Side-chain replacements in a minibinder against the toxin RelG

The target, the bacterial toxin RelG: MAYSISYHRLVKSEDIPKLDSAIKTRIKKAIETRLMVAPEKYGEPLRKTLKGYWKLRVGDYRVVFRVEGDEITVLGIRHRRDIYKVMTEGRTQR

The starting binder, 72 residues long: SEDEERALEFLVEFQRNLRRALRARDPRLAERLLRRYFREFTRRLPQFSPEDQATALVVMRDMLERALRALQ

The site on RelG comprised a set of strands flanked by loops. Binder helix 3 lay across the strands, placing Val58, Val59 and Met63 on a patch formed by target Tyr53, Val64 and Leu75, while binder Glu51 and Asp62 formed salt bridges with target Arg62 and Arg66, respectively. Helix 1 met the target loop bearing Arg47, Thr49 and Leu50.

All structures and outcomes described here are computational predictions, untested by experiment. Each trial was made from, and compared with, the best design up to that point, called the baseline.

1. Replacing binder valine 59 with alanine gave a far poorer predicted binder. The valine, in helix 3, had rested against target Tyr53, and the variant could not be placed reliably on RelG. Alanine probably left too little hydrocarbon to cover the aromatic ring.

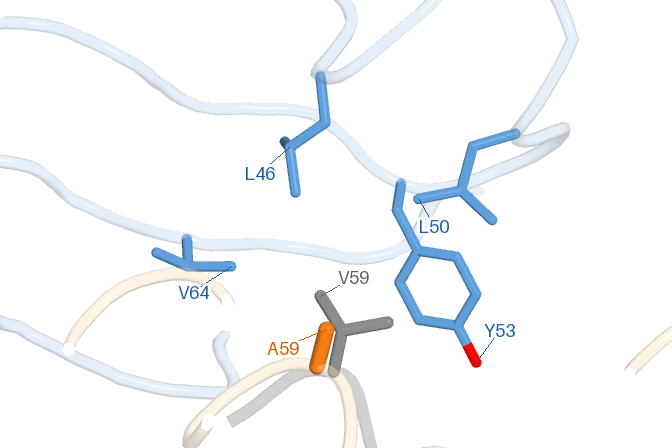
Valine 59 to alanine, overlaid on the baseline pose near target Leu46, Leu50, Tyr53 and Val64, with the old side chain gray, the new one orange and target residues blue. The close-ups each come from a single predicted structure, whose polar contacts are dashed; the text follows the consensus of the predictions, so the two can differ.

2. Changing binder leucine 11 to methionine and aspartate 62 to tyrosine was predicted to be tolerated, without advantage, so the baseline stood. Met11 lost the leucine's contact with target Leu50. Tyr62 gave up the aspartate's hydrogen bond to target Tyr53 and salt bridge to Arg66, but lay against both residues, as well as His8 and Leu75, in a shifted pose. Broader packing may have offset the lost polar bonds.

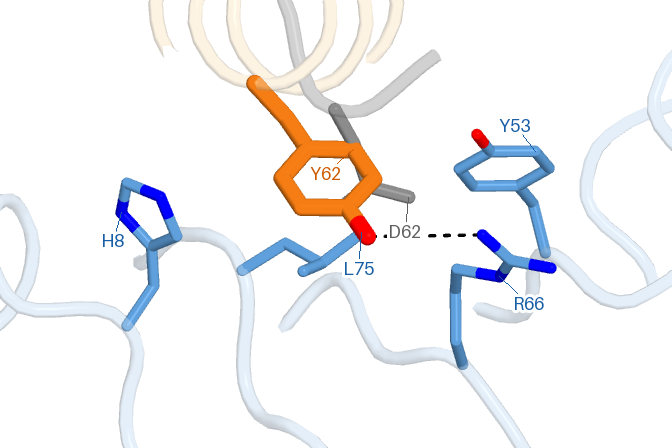
Aspartate 62 to tyrosine, with target His8, Tyr53, Arg66 and Leu75.

3. The binder replacements leucine 8 to serine and arginine 66 to glutamate made little difference in silico and were not kept. Ser8 still touched target Arg47. Binder Arg66 had paired with target Glu68 while lying near the positive target Arg66, whereas glutamate engaged neither steadily. Removing an attraction and a repulsion together may have had little net effect.

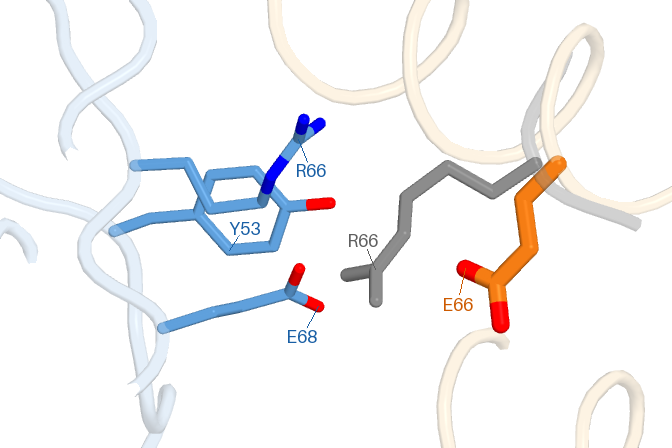
Binder arginine 66 to glutamate, with target Tyr53, Arg66 and Glu68.

4. Changing binder leucine 11 to arginine and arginine 66 to valine was predicted to be severely damaging. No dependable binding arrangement emerged. A positive charge where leucine had met target Leu50, on a loop also carrying Arg47, was a plausible cause. However, valine could not preserve the salt bridge to target Glu68, and the effects were not separated.

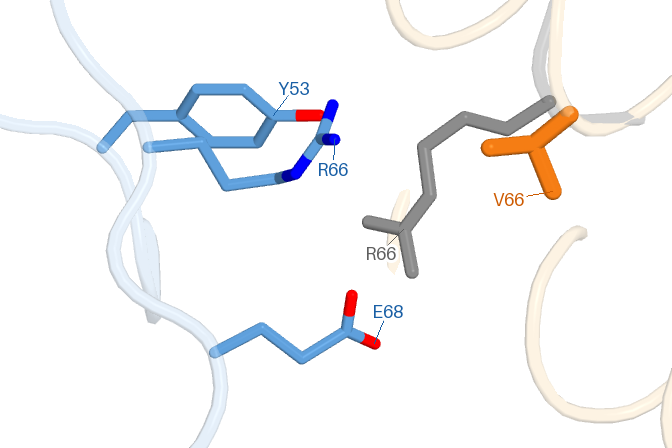
Binder arginine 66 to valine, overlaid on the baseline pose near target Tyr53, Arg66 and Glu68.

5. With leucine 8 changed to phenylalanine and aspartate 62 to methionine, the binder greatly underperformed in silico. Its position on RelG became uncertain. Phenylalanine added bulk where leucine had met target Arg47, and methionine lacked the carboxylate that had bonded to target Tyr53 and Arg66. Either could have been responsible.

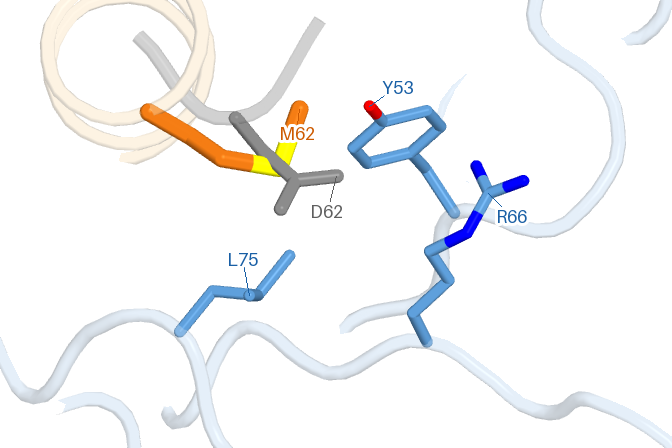
Aspartate 62 to methionine, with target Tyr53, Arg66 and Leu75.

6. Changing proline 50 to valine and aspartate 62 to arginine produced a much poorer predicted binder. The proline, at the start of helix 3, had touched target Ile83, but the variant's contacts could not be established. Arg62 would have put a like charge opposite target Arg66, a likely penalty, although losing the rigid proline may also have mattered.

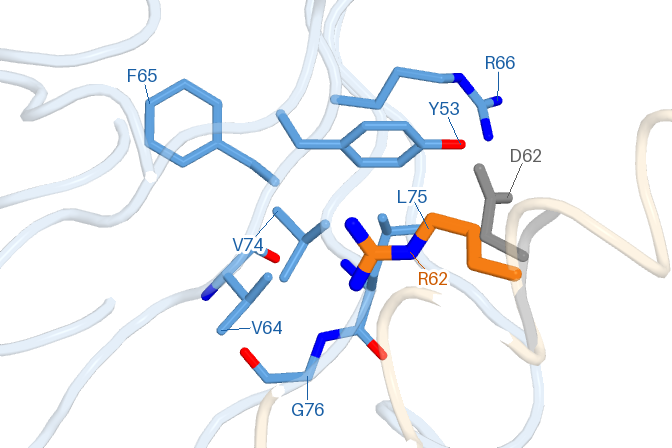
Aspartate 62 to arginine, overlaid on the baseline pose near target Tyr53, Val64, Arg66 and Leu75.

7. The binder with valine 12 changed to alanine outperformed the baseline by a wide margin in silico and took its place. Like valine, alanine sat against target Thr49 and Leu50. Binder Glu9 gained a hydrogen bond to target Thr49 and binder Gln15 packed against target Lys51, although Glu5 lost its salt bridge to target Arg47. The smaller side chain may have let helix 1 fit the loop better, and alanine also favors a helix more than the beta-branched valine does.

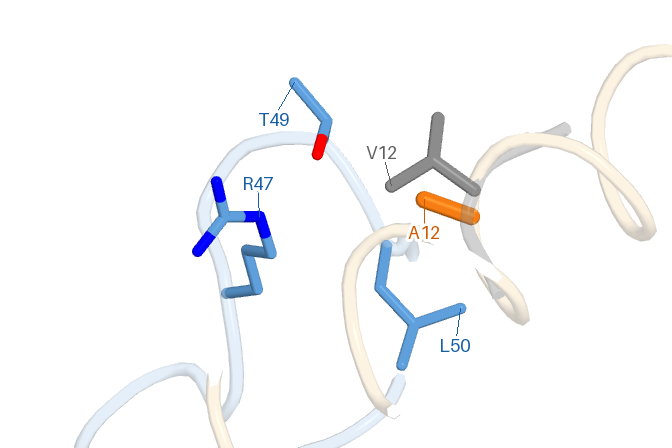
Valine 12 to alanine, with target Arg47, Thr49 and Leu50.

8. Changing alanine 12 to glycine gave a poorer predicted binder. Contact with target Thr49 and Leu50 almost vanished at this position, and polar bonds gained by binder Glu5 and Arg16 did not compensate. A methyl group seemed the best size of those tried, though glycine's flexibility may also have loosened the helix.

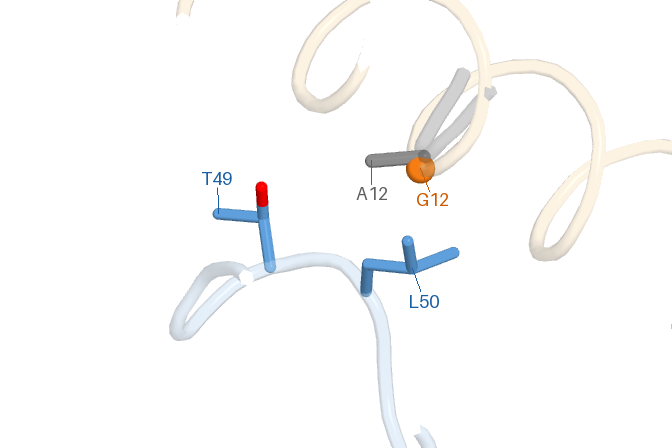
Alanine 12 to glycine, with target Thr49 and Leu50.

9. Changing binder glutamate 9 to alanine and leucine 57 to glycine was predicted to be neutral, and the baseline was retained. Ala9 gave up a salt bridge to target Arg47 and the hydrogen bond to Thr49, but binder Glu5 paired with Arg47 again, suggesting that these glutamates could stand in for each other. In helix 3, Gly57 grazed target Tyr84, whereas leucine had had no consistent partner.

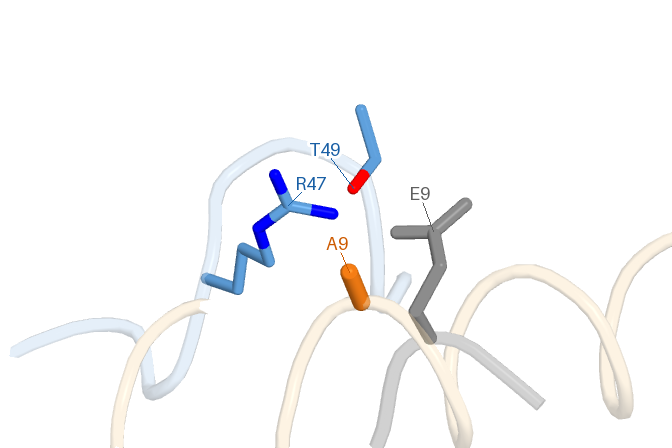
Glutamate 9 to alanine, with target Arg47 and Thr49.

10. The single binder replacement leucine 57 to glycine performed about as well as the baseline in silico and was not adopted. With the side chain gone, the backbone hydrogen-bonded to target Tyr84. Binder Leu45 also reached Tyr84, and Pro50 met target Arg81. The cost of placing glycine in a helix may have cancelled these gains.

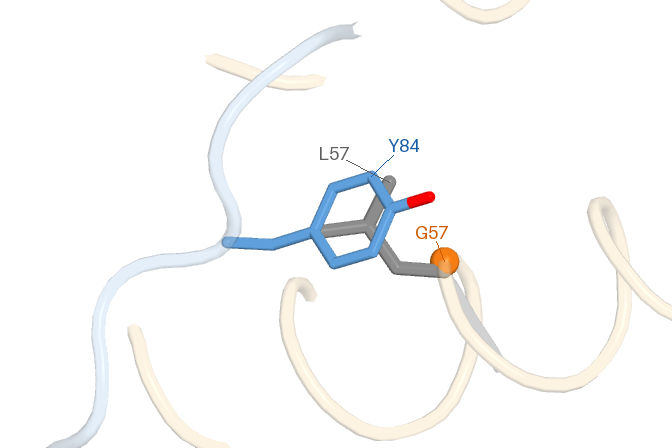
Leucine 57 to glycine beside target Tyr84, with the old binder overlaid on the new pose.

11. Changing binder leucine 11 to alanine was predicted to be damaging. Alanine still touched target Leu50 from helix 1, and binder Val59 now reached that residue too, so no lost partner explained the result. The larger leucine presumably buried more of this nonpolar surface.

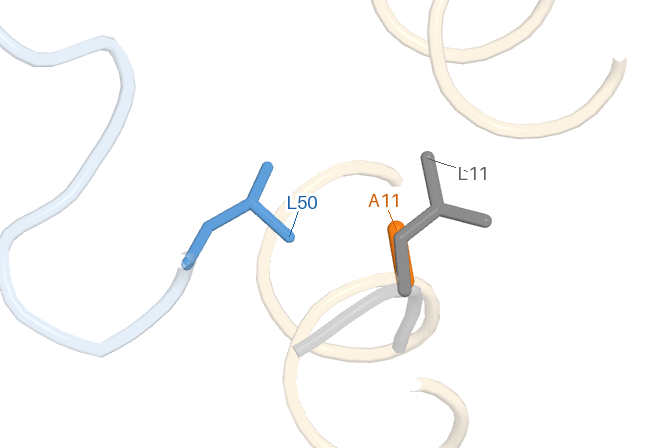
Leucine 11 to alanine, with target Leu50.

12. Combining leucine 57 to glycine with alanine 70 to arginine gave a far better predicted binder, which became the baseline. Gly57 only brushed target Tyr84, and position 70, near the end of helix 3, had no stable contact with RelG before or after. Elsewhere, binder Glu4, Glu5 and Glu51 gained salt bridges to target Lys55, Arg47 and Arg80, respectively, while Glu9 released target Thr49 and Ala12 left Thr49 and Leu50. Since Gly57 alone had been neutral, Arg70 appeared to supply the gain, by itself or together with the glycine. The contacts did not reveal how.

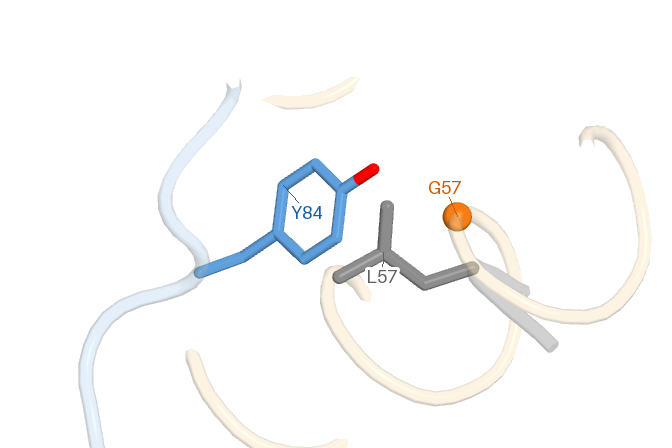
Leucine 57 to glycine, with target Tyr84 and the old binder superposed on the new pose.

13. With leucine 11 changed to aspartate and valine 59 to leucine, the binder underperformed badly in silico. Asp11 exchanged packing against target Leu50 for a salt bridge to Arg47, and Leu59 reached beyond target Tyr53 to Leu46, Arg47 and Leu50. The binder shifted, and its Glu4 and Glu5 lost their salt bridges. Either the new charge or the added bulk may have disturbed the fit.

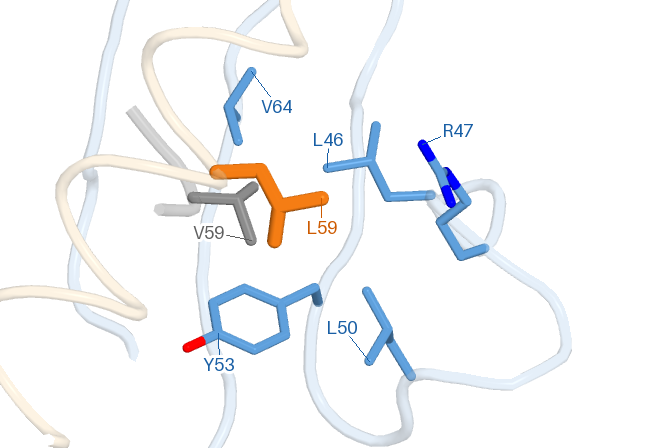
Valine 59 to leucine, with target Leu46, Arg47, Leu50, Tyr53 and Val64.

14. Changing binder threonine 55 to isoleucine was predicted to be tolerated but no improvement, and it was not carried forward. The threonine, in helix 3, had touched target Leu46 and Val64. Isoleucine kept only Leu46, while binder Ala54 gained contact with target Arg78. Both side chains are beta-branched, so shape may have mattered more than the hydroxyl group.

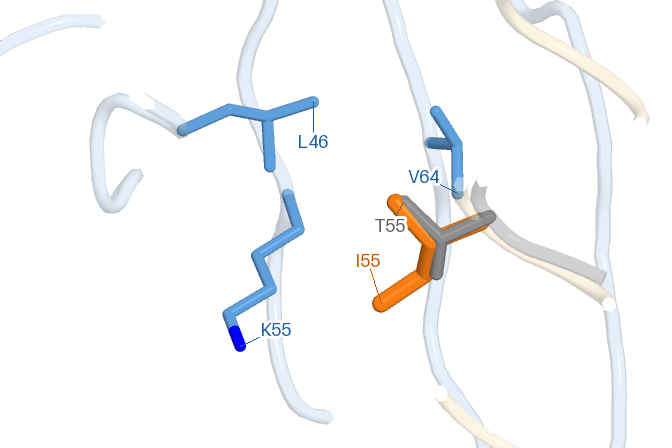
Threonine 55 to isoleucine, with target Leu46, Lys55 and Val64.

15. Changing alanine 54 to isoleucine and threonine 55 to serine yielded a far poorer predicted binder. Ala54 had lain against target Tyr84, whereas isoleucine met the charged Arg78, Arg80 and Asp82. Ser55 lost target Leu46 and only skimmed Lys55 and Val64. Binder Glu51 also lost its salt bridge to target Arg80, and Arg61 its hydrogen bond to target His8. Crowding at 54 and sparse packing at 55 could both have contributed.

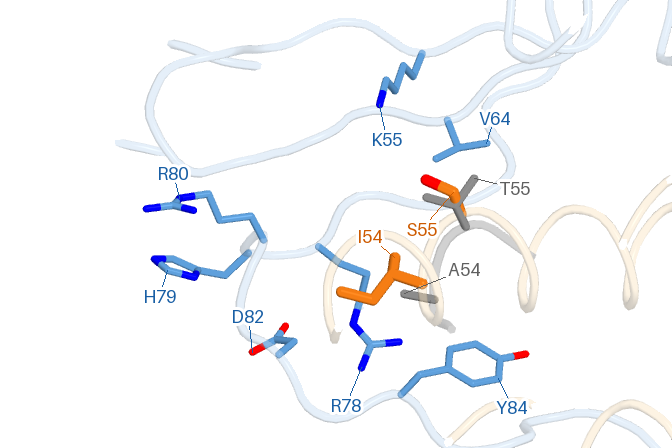
Alanine 54 to isoleucine and threonine 55 to serine, with target Lys55, Val64, Arg78, Arg80, Asp82 and Tyr84.

16. The binder replacements phenylalanine 38 to lysine and arginine 43 to aspartate were predicted to be highly damaging. Neither original residue, both in helix 2, had engaged RelG consistently. Lys38 now touched target Thr88, Asp43 found no partner, and binder Ala54 lost target Tyr84. These contacts hardly explained so large an effect, which may instead have arisen within the binder's own fold.

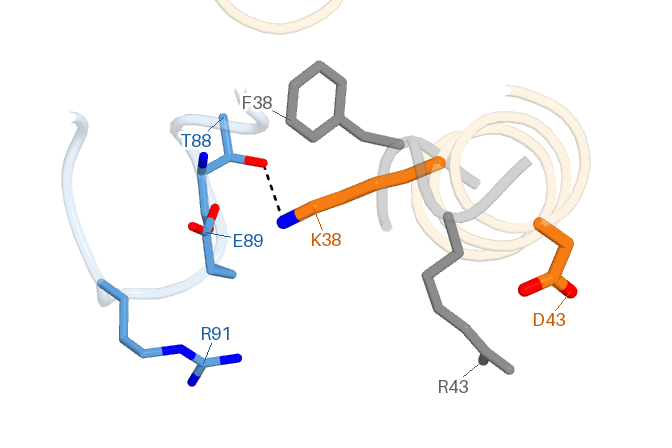
Phenylalanine 38 to lysine and arginine 43 to aspartate, with target Thr88, Glu89 and Arg91.

17. With alanine 54 changed to glycine, the binder strongly underperformed in silico. Packing against target Tyr84 dwindled to faint contact with Tyr84 and Arg78, and the return of binder Ala12 to target Thr49 and Leu50 did not make up for it. The methyl group had probably both supported the tyrosine and steadied helix 3.

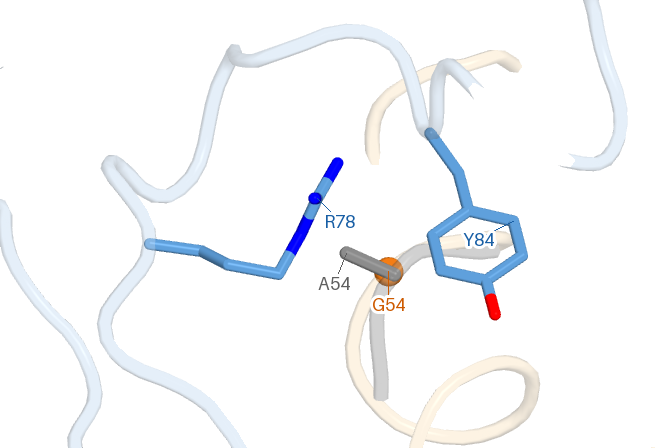
Alanine 54 to glycine, with target Arg78 and Tyr84.

The best design overall came from trial 12 and carried valine 12 to alanine, leucine 57 to glycine and alanine 70 to arginine. It was a far better predicted binder than the starting design, with a confidently modelled interface.

Its sequence: SEDEERALEFLAEFQRNLRRALRARDPRLAERLLRRYFREFTRRLPQFSPEDQATAGVVMRDMLERALRRLQ

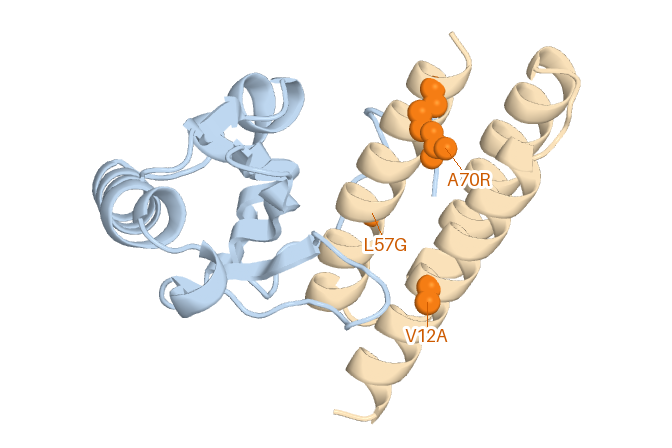
The whole final complex, with RelG pale blue, the binder pale orange and the side chains that differ from the start as orange spheres.

Against RelG, the predictions favor a closely fitted, largely nonpolar center on binder helix 3. Val59 and Met63 cover target Tyr53, Val58 meets target Val64 and Leu75, alanine at 54 suits target Tyr84, and threonine or isoleucine at 55 serves against target Leu46. On helix 1 they favor leucine at 11, facing target Leu50, and alanine at 12.

Around this center, the favored design answers the target's positive charges with acids: binder Glu4 meets Lys55, Glu5 and Glu9 meet Arg47, Glu51 meets Arg62 and Arg80, and Asp62 meets Arg66. Binder Arg61 and Glu65 add hydrogen bonds to target His8, though they, like several other interface residues, were never varied. Arg70 is favored in combination with Gly57, despite making no steady contact with the target.

The predictions argue against shrinking binder Leu11 or Val59 to alanine, and against glycine at 12 or 54. On the weaker evidence of paired replacements, they also discourage a charge at 11, methionine or arginine at 62 (where tyrosine was tolerated), extra bulk at 54 or 59, serine at 55, and lysine at 38 together with aspartate at 43.